Designing a minibinder against a Campylobacterales HPt domain

The target is an HPt domain-containing protein from Campylobacterales, shown here as what may be one domain of it. The binder is a helical miniprotein of 63 residues.

Target sequence: MITTEAKIQTFEEVFTKLKGMLHLSDEVMIRLNNKFFESVSLTLTQLNEAVATTDYETIEMLAHSIKGSAGSLCYAEISDITETLEKHAHAKEDYAYQERYDELLEEFKRVQECYSLWKEKKGF

Starting binder: MKSYFTLEEFLTNLDDSDLRQFFRLLVGVLSSDDPTSDEDFEGLLNLASYILQIIKRNEEKRN

Folding the sequences together gives this model.
């Protein structure tokens, strides 16, 4: 398991590189990330219910939304997990949706905590 | 994160889902009540417009 400090360092490297690539300010990059975490947090609540009822169409739709947002901001682990959920739900396959959702939720919480600690460290 | 040399290279390596969600995210920031400097506002608009152009090019390739 990667340590919290190592995860913060990885986040900062990606944030800095992405900011430079996009030609955006720190303020805008922070606002993009804030919007991402707010949106995904709300979507995860809905996804939990869809997984509990094995609602394939809803799982696919919500996983698709998270995957796209995570991919664009380079949250690779979140993007990979949601892509898997999306593909299995699209095919209406018998799959361990709850276990994969639990992994997604754990990763999201860890990344969100990392982001919050990094912001505090930087004075944002 | 992959190593990219240009913004064009970065955006063209995103799939359609990533591009559309990125566009939605940018619009969300643009639509907020938070104050935004003229420079930041222009930067956001330029990026959003560029993403839309890439989405449109990808659609044309599929047709």

The site on the target is mostly helical. It includes a nonpolar surface formed by L18, M21, L22, L32, F36 and L73, a stretch of small residues from G68 to S72, and charged side chains such as E27, R31 and K67.

All structures and binding changes here come from computation, and none is measured. Each variant is compared with the template, meaning the best design so far. Replacements always refer to binder residues.

Q21->N with L26->N appears highly detrimental to predicted binding. In the template's second helix, Q21 lies against target S65, G68 and S69, and L26 against target L32. The variant cannot be placed reliably on the target. Shortening one side chain and making the other polar may each contribute.

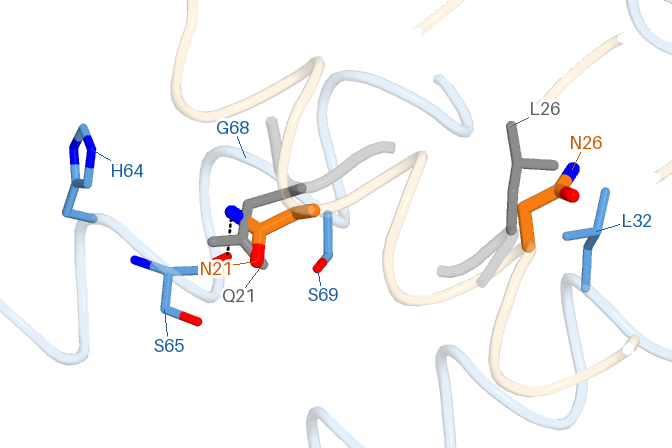
Q21->N and L26->N near target L32, S65, G68 and S69, with old side chains gray, new ones orange and target residues blue. These views use one predicted model apiece and draw its polar contacts as dashes; the description keeps to bonds found in a majority of the models.

As long as L25->K, T36->R and L44->V are included together, the binder is expected to fall far short of the template. Binder L25 sits among target L32, K35, F36 and L73, loop residue T36 hydrogen-bonds to target R31, and L44 in the third helix touches target V28. No dependable docking emerges. Lysine would bring charge into greasy surroundings, and arginine would face a like charge, so either could be costly.

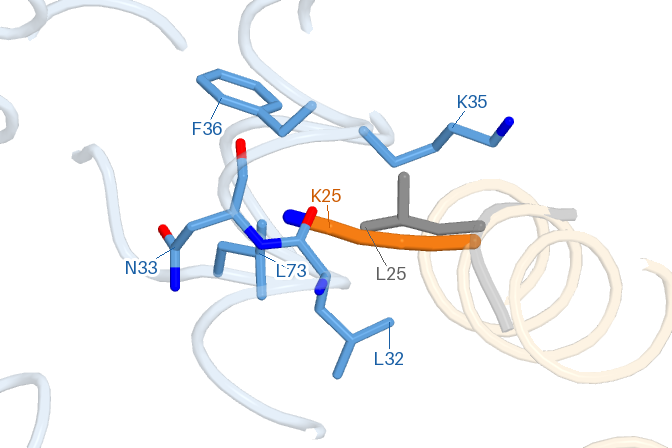
L25->K, laid onto the template's pose, near target L32, K35, F36 and L73.

S17->Q with E42->D vs. the template: equivalent in predicted binding. Binder S17, in the second helix, only grazes the target, whereas glutamine reaches far enough to hydrogen-bond with target H64 and K67 and rest on G68. Binder position 42 has no lasting contact either way. The added bonds bring no evident gain, perhaps because exposed polar groups are already well served by water.

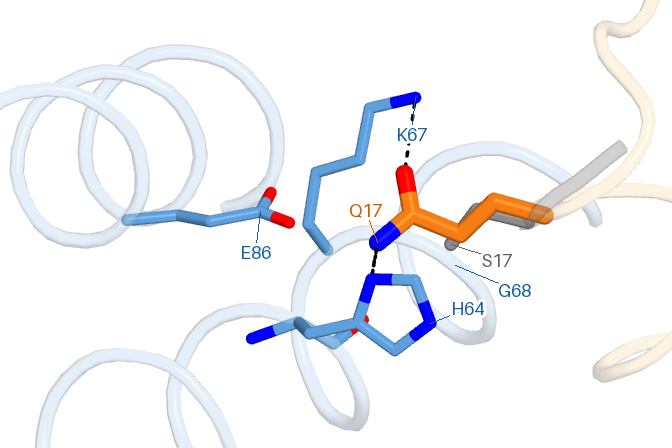
S17->Q near target H64, K67 and G68.

As for F10->Y, P35->A and L44->I, the binder ends up binding worse in the model. F10, in the binder's first helix, covers target L18, M21, L22 and C74. Tyrosine gives up C74 but hydrogen-bonds to the backbone of target S72. Binder A35 gains a backbone bond to target R31, and I44 still meets target V28. These contacts do not explain the decline.

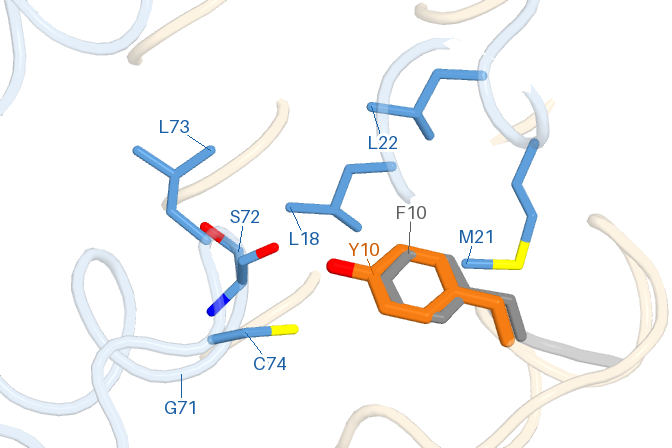
F10->Y near target L18, M21, L22, S72 and C74.

F22->Y with L25->M appears very damaging to modelled binding. Binder F22 normally rests on target L22 and S72, close to where binder L25 inserts. The variant has no trustworthy bound arrangement. A buried hydroxyl or a more flexible side chain could upset this central packing, but their effects cannot be separated.

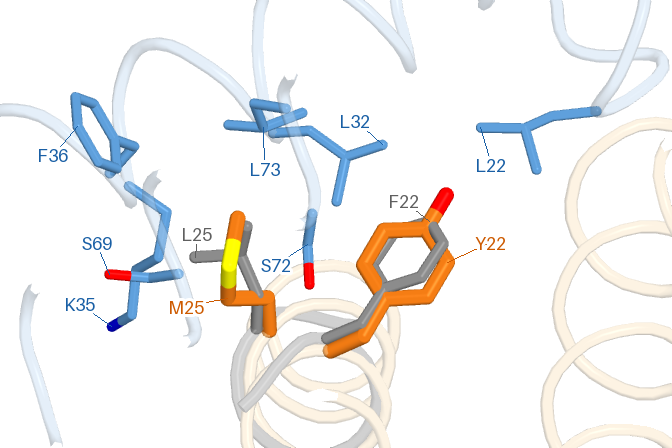
L25->M and F22->Y near target L22, L32, F36, S72 and L73.

With S17->Q and F22->M included, the binder is predicted to underperform the template. Binder Q17 again bonds to target H64 and K67, and M22 keeps the ring's partners, target L22 and S72. Since the earlier variant with Q17 was neutral, methionine is the likelier cause. It may fill the space less well than a flat, rigid ring.

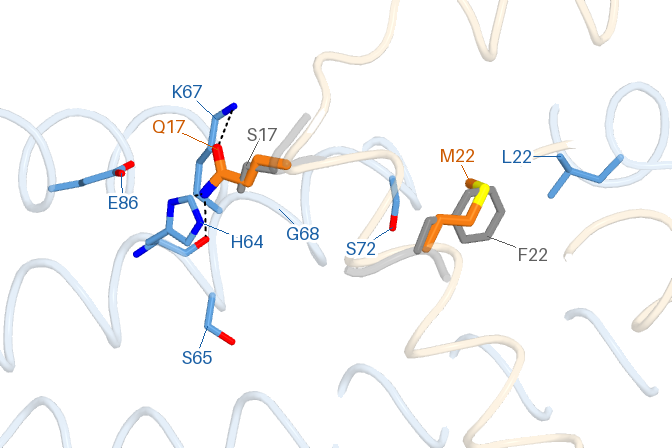
S17->Q and F22->M near target L22, H64, K67, G68 and S72.

K2->E, S17->E and L44->V vs. the template: weaker predicted binding. Binder position 2 loses its faint contact with target K17, E17 leans on target H64 without a hydrogen bond, and V44 retains target V28. Elsewhere, binder M1, Y4 and D18 let go of target V14, M21 and G71, respectively. The loss may reflect this scattered loosening.

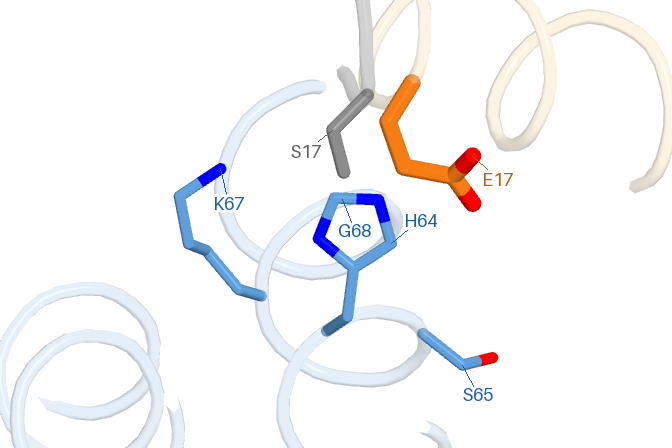
S17->E near target H64, S65, K67 and G68.

As for S17->Q, D18->E and G43->A, the binder ends up with better predicted binding. Binder Q17 hydrogen-bonds to target H64. Binder E18 gives up the salt bridge that aspartate made with target K67 and lies across G68 as well as G71. Glycines leave the helix backbone exposed, which may suit the longer side chain. Binder A43 only brushes target H23 and L24, but alanine generally supports a helix better than glycine. No single replacement can be credited, and all three enter the template.

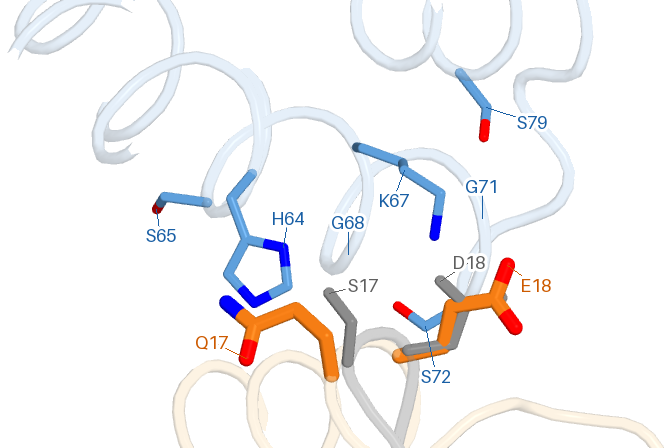
D18->E and S17->Q near target H64, K67, G68 and G71.

L7->M, E18->P and A43->H appear detrimental to computed binding. Binder M7 keeps target L22, and H43 hardly reaches target H23. Binder P18 retains target G68 but loses G71, and the nearby salt bridge from binder D15 to target K67 disappears. Proline lacks a backbone NH and may disturb the start of this helix.

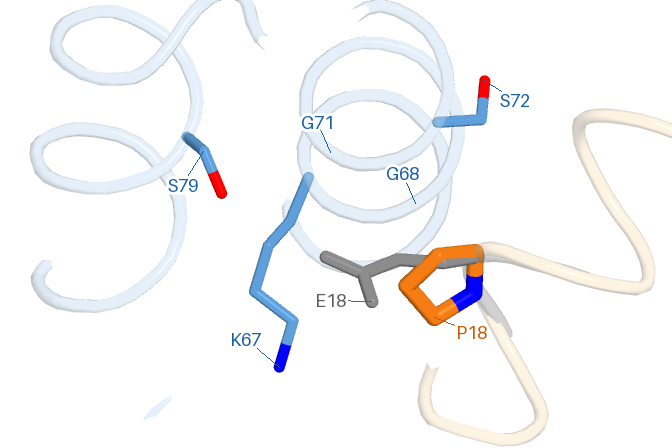
E18->P near target K67, G68 and G71.

As long as E18->D, F22->L and D34->M are present, the binder is expected to trail the template. Binder D18 recovers its salt bridge with target K67, and M34 remains marginal beside target R31. Binder L22 keeps target S72 but no longer reaches target L22. The restored bridge does not rescue the variant, and the result again hints that binder position 22 needs its ring.

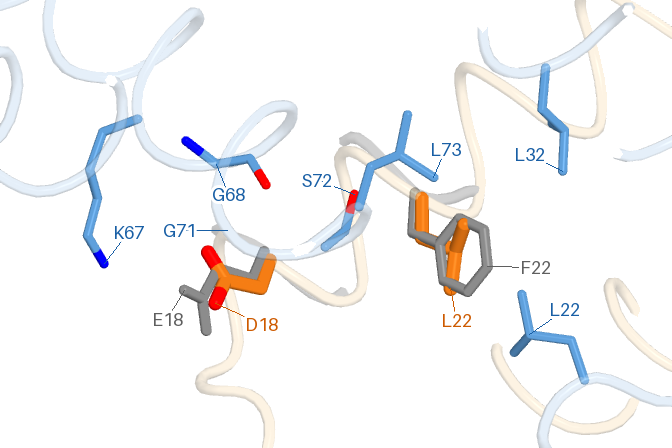
E18->D and F22->L near target L22, K67, G71 and S72.

F10->Y with L47->S vs. the template: stronger predicted binding. Binder Y10 hydrogen-bonds to the backbone of target S72 and keeps L18, M21 and C74, though not L22. In the third helix, serine largely withdraws from target L22 and L24, which leucine covered. Meanwhile binder L14 gains target S72, F22 gains target L73, and D34 forms a salt bridge with target R31. An unfavorable approach of binder D40 to target E27 also disappears. The smaller side chain may let the binder settle differently. Tyrosine appeared earlier in a weaker variant, so any benefit from it seems to depend on context. Both replacements join the template.

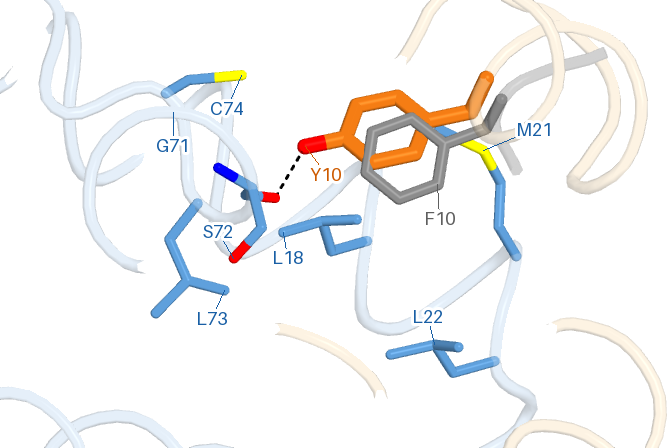
F10->Y near target L18, M21, L22, S72 and C74.

As for T6->I, L25->F and K61->E, modelled binding ends up worse. Binder F25 keeps target K35, F36 and L73 and adds S69. Binder I6 stays at the fringe of target M21, and position 61 remains away from the target. Binder M1 loses target V14 and K17, which may matter, but the cause is unclear.

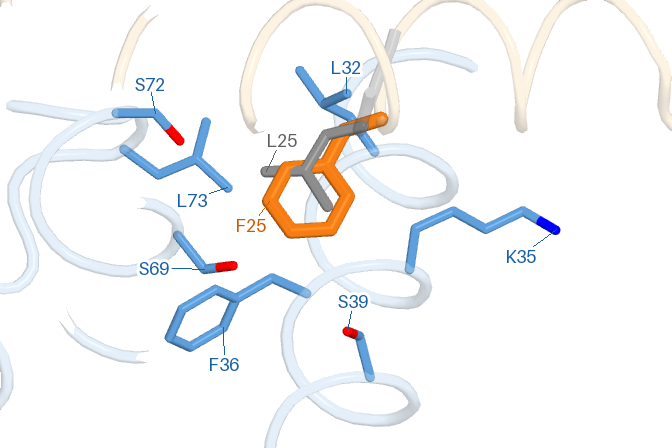
L25->F near target K35, F36, S69 and L73.

Q17->N, D40->Q and L44->E appear strongly detrimental to predicted binding. Binder N17 hydrogen-bonds to target H64. Binder Q40 bonds to the backbone of target H23 and S25 but loses aspartate's bond to the S25 side chain. Binder E44 drops target L24 and places a charge against nonpolar V28, plausibly an expensive mismatch. Binder M1 and Y10 also lose target C74.

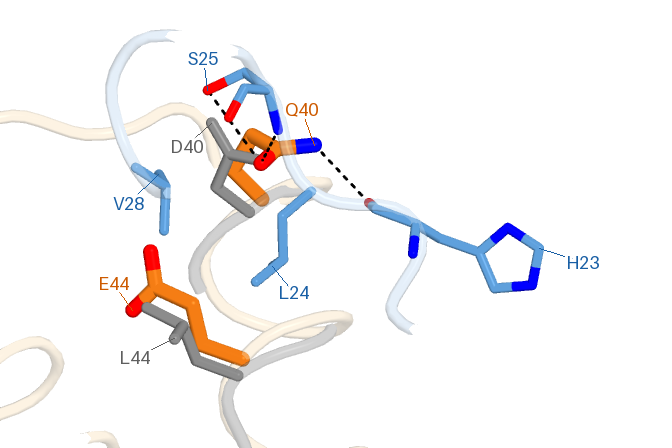
D40->Q and L44->E near target H23, L24, S25 and V28.

With Q21->E and S47->L included, the binder is predicted to underperform the template. Binder E21 lies on target G68 and S69 just as glutamine does. Leucine regains target L22 and L24, but binder F22 loses target L73, and binder D40 again nears target E27 while losing its bond to the backbone of target S25. This partly reverses the earlier rearrangement, suggesting that bulk at binder position 47 has a cost elsewhere.

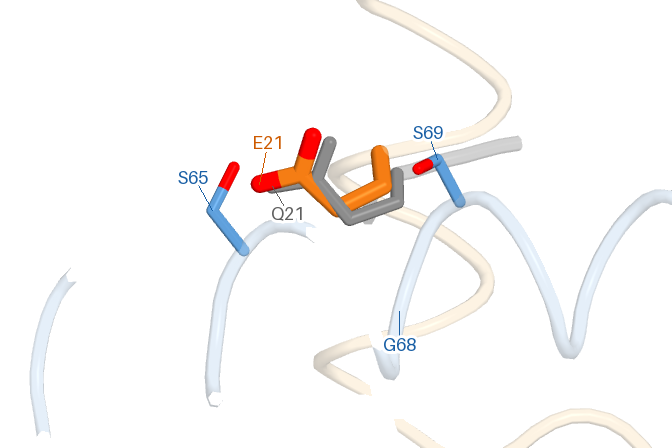
Q21->E near target S65, G68 and S69.

Q21->E with L44->V vs. the template: equivalent in the prediction. Binder E21 again keeps target G68 and S69, while the shorter V44 only skims target L24 and V28. Binder R24 gains a hydrogen bond to target S39, as S32 and D34 lose their polar links to target R31. Glutamate seems tolerable here, which casts more suspicion on L47 in the preceding variant.

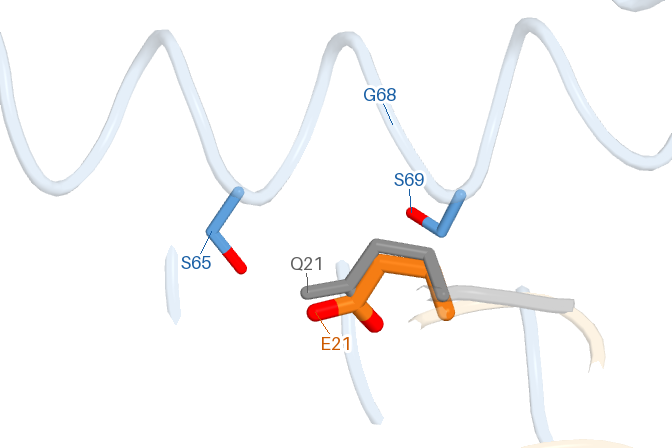
Q21->E beside target S65, G68 and S69.

As for L7->I and Q21->E, the binder ends up with far worse predicted binding. Binder E21 adds a hydrogen bond to target S65. In the first helix, however, I7 keeps only target L22 where leucine also covered M21, and binder Y10 loses target C74. Because E21 was just tolerated, isoleucine is the main suspect. Its branching close to the backbone may fit this patch poorly.

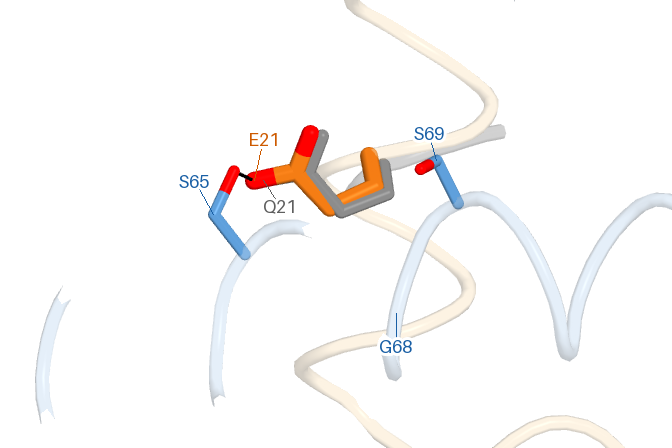
Q21->E with target S65, G68 and S69 alongside.

L25->F with D34->E appears inconsequential for predicted binding. Binder F25 extends to target S39 and S69 while holding K35, F36 and L73, and E34 preserves the salt bridge with target R31. Binder L14 loses target S72. The pocket seems able to take a ring without rewarding it, so the template is unchanged.

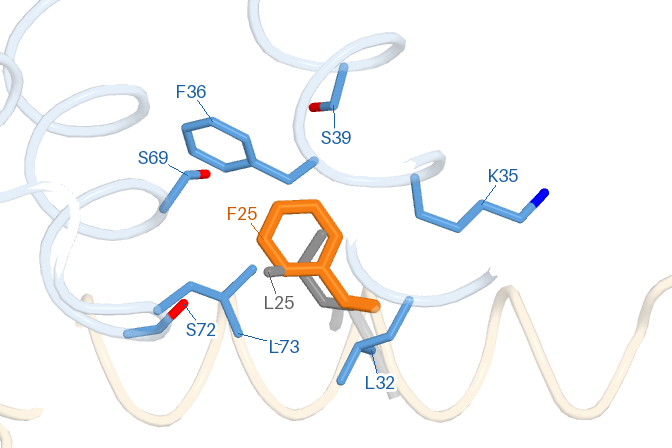
L25->F near target K35, F36, S39, S69 and L73.

The best design overall carries F10->Y, S17->Q, D18->E, G43->A and L47->S. It is predicted to bind far better than the starting binder, with a confidently modelled interface.

Final binder: MKSYFTLEEYLTNLDDQELRQFFRLLVGVLSSDDPTSDEDFEALLNSASYILQIIKRNEEKRN

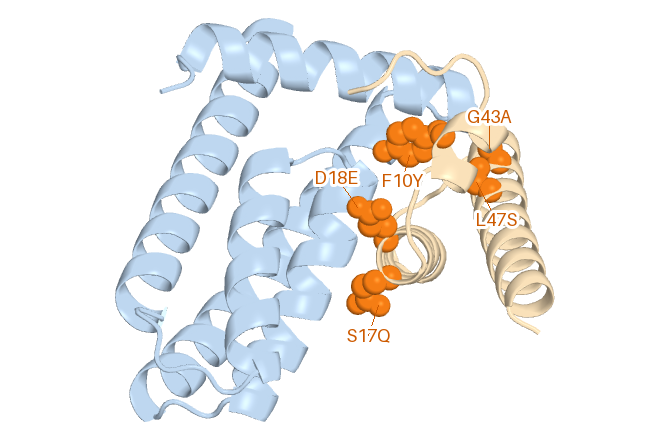
The final complex, with the target pale blue, the binder pale orange and the side chains that differ from the start as orange spheres.

The predictions favor a nonpolar center on the binder: L7 and an aromatic residue at 10 over target L18, M21 and L22, F22 against target L22, S72 and L73, and L25 and L26 against the surface around target L32 and F36. In the best design, tyrosine at 10 also bonds to the backbone of target S72.

Around that center, they favor binder Q17 and E18 along target H64 to G71, glutamine or possibly glutamate at 21, and D15 paired with target K67. The binder loop from S32 to T36 offers polar and acidic partners to target R31. The third helix does best with D40 at target S25, alanine at 43, a nonpolar residue at 44 beside target V28, and a small serine at 47.

The choices to avoid, all inferred from combined replacements, are charge at binder positions 25 and 44, asparagine at 21 and 26, proline at 18, isoleucine at 7, and methionine, leucine or tyrosine in place of F22. Extra contacts do not reliably improve predicted binding, and seem most useful when the central packing stays intact.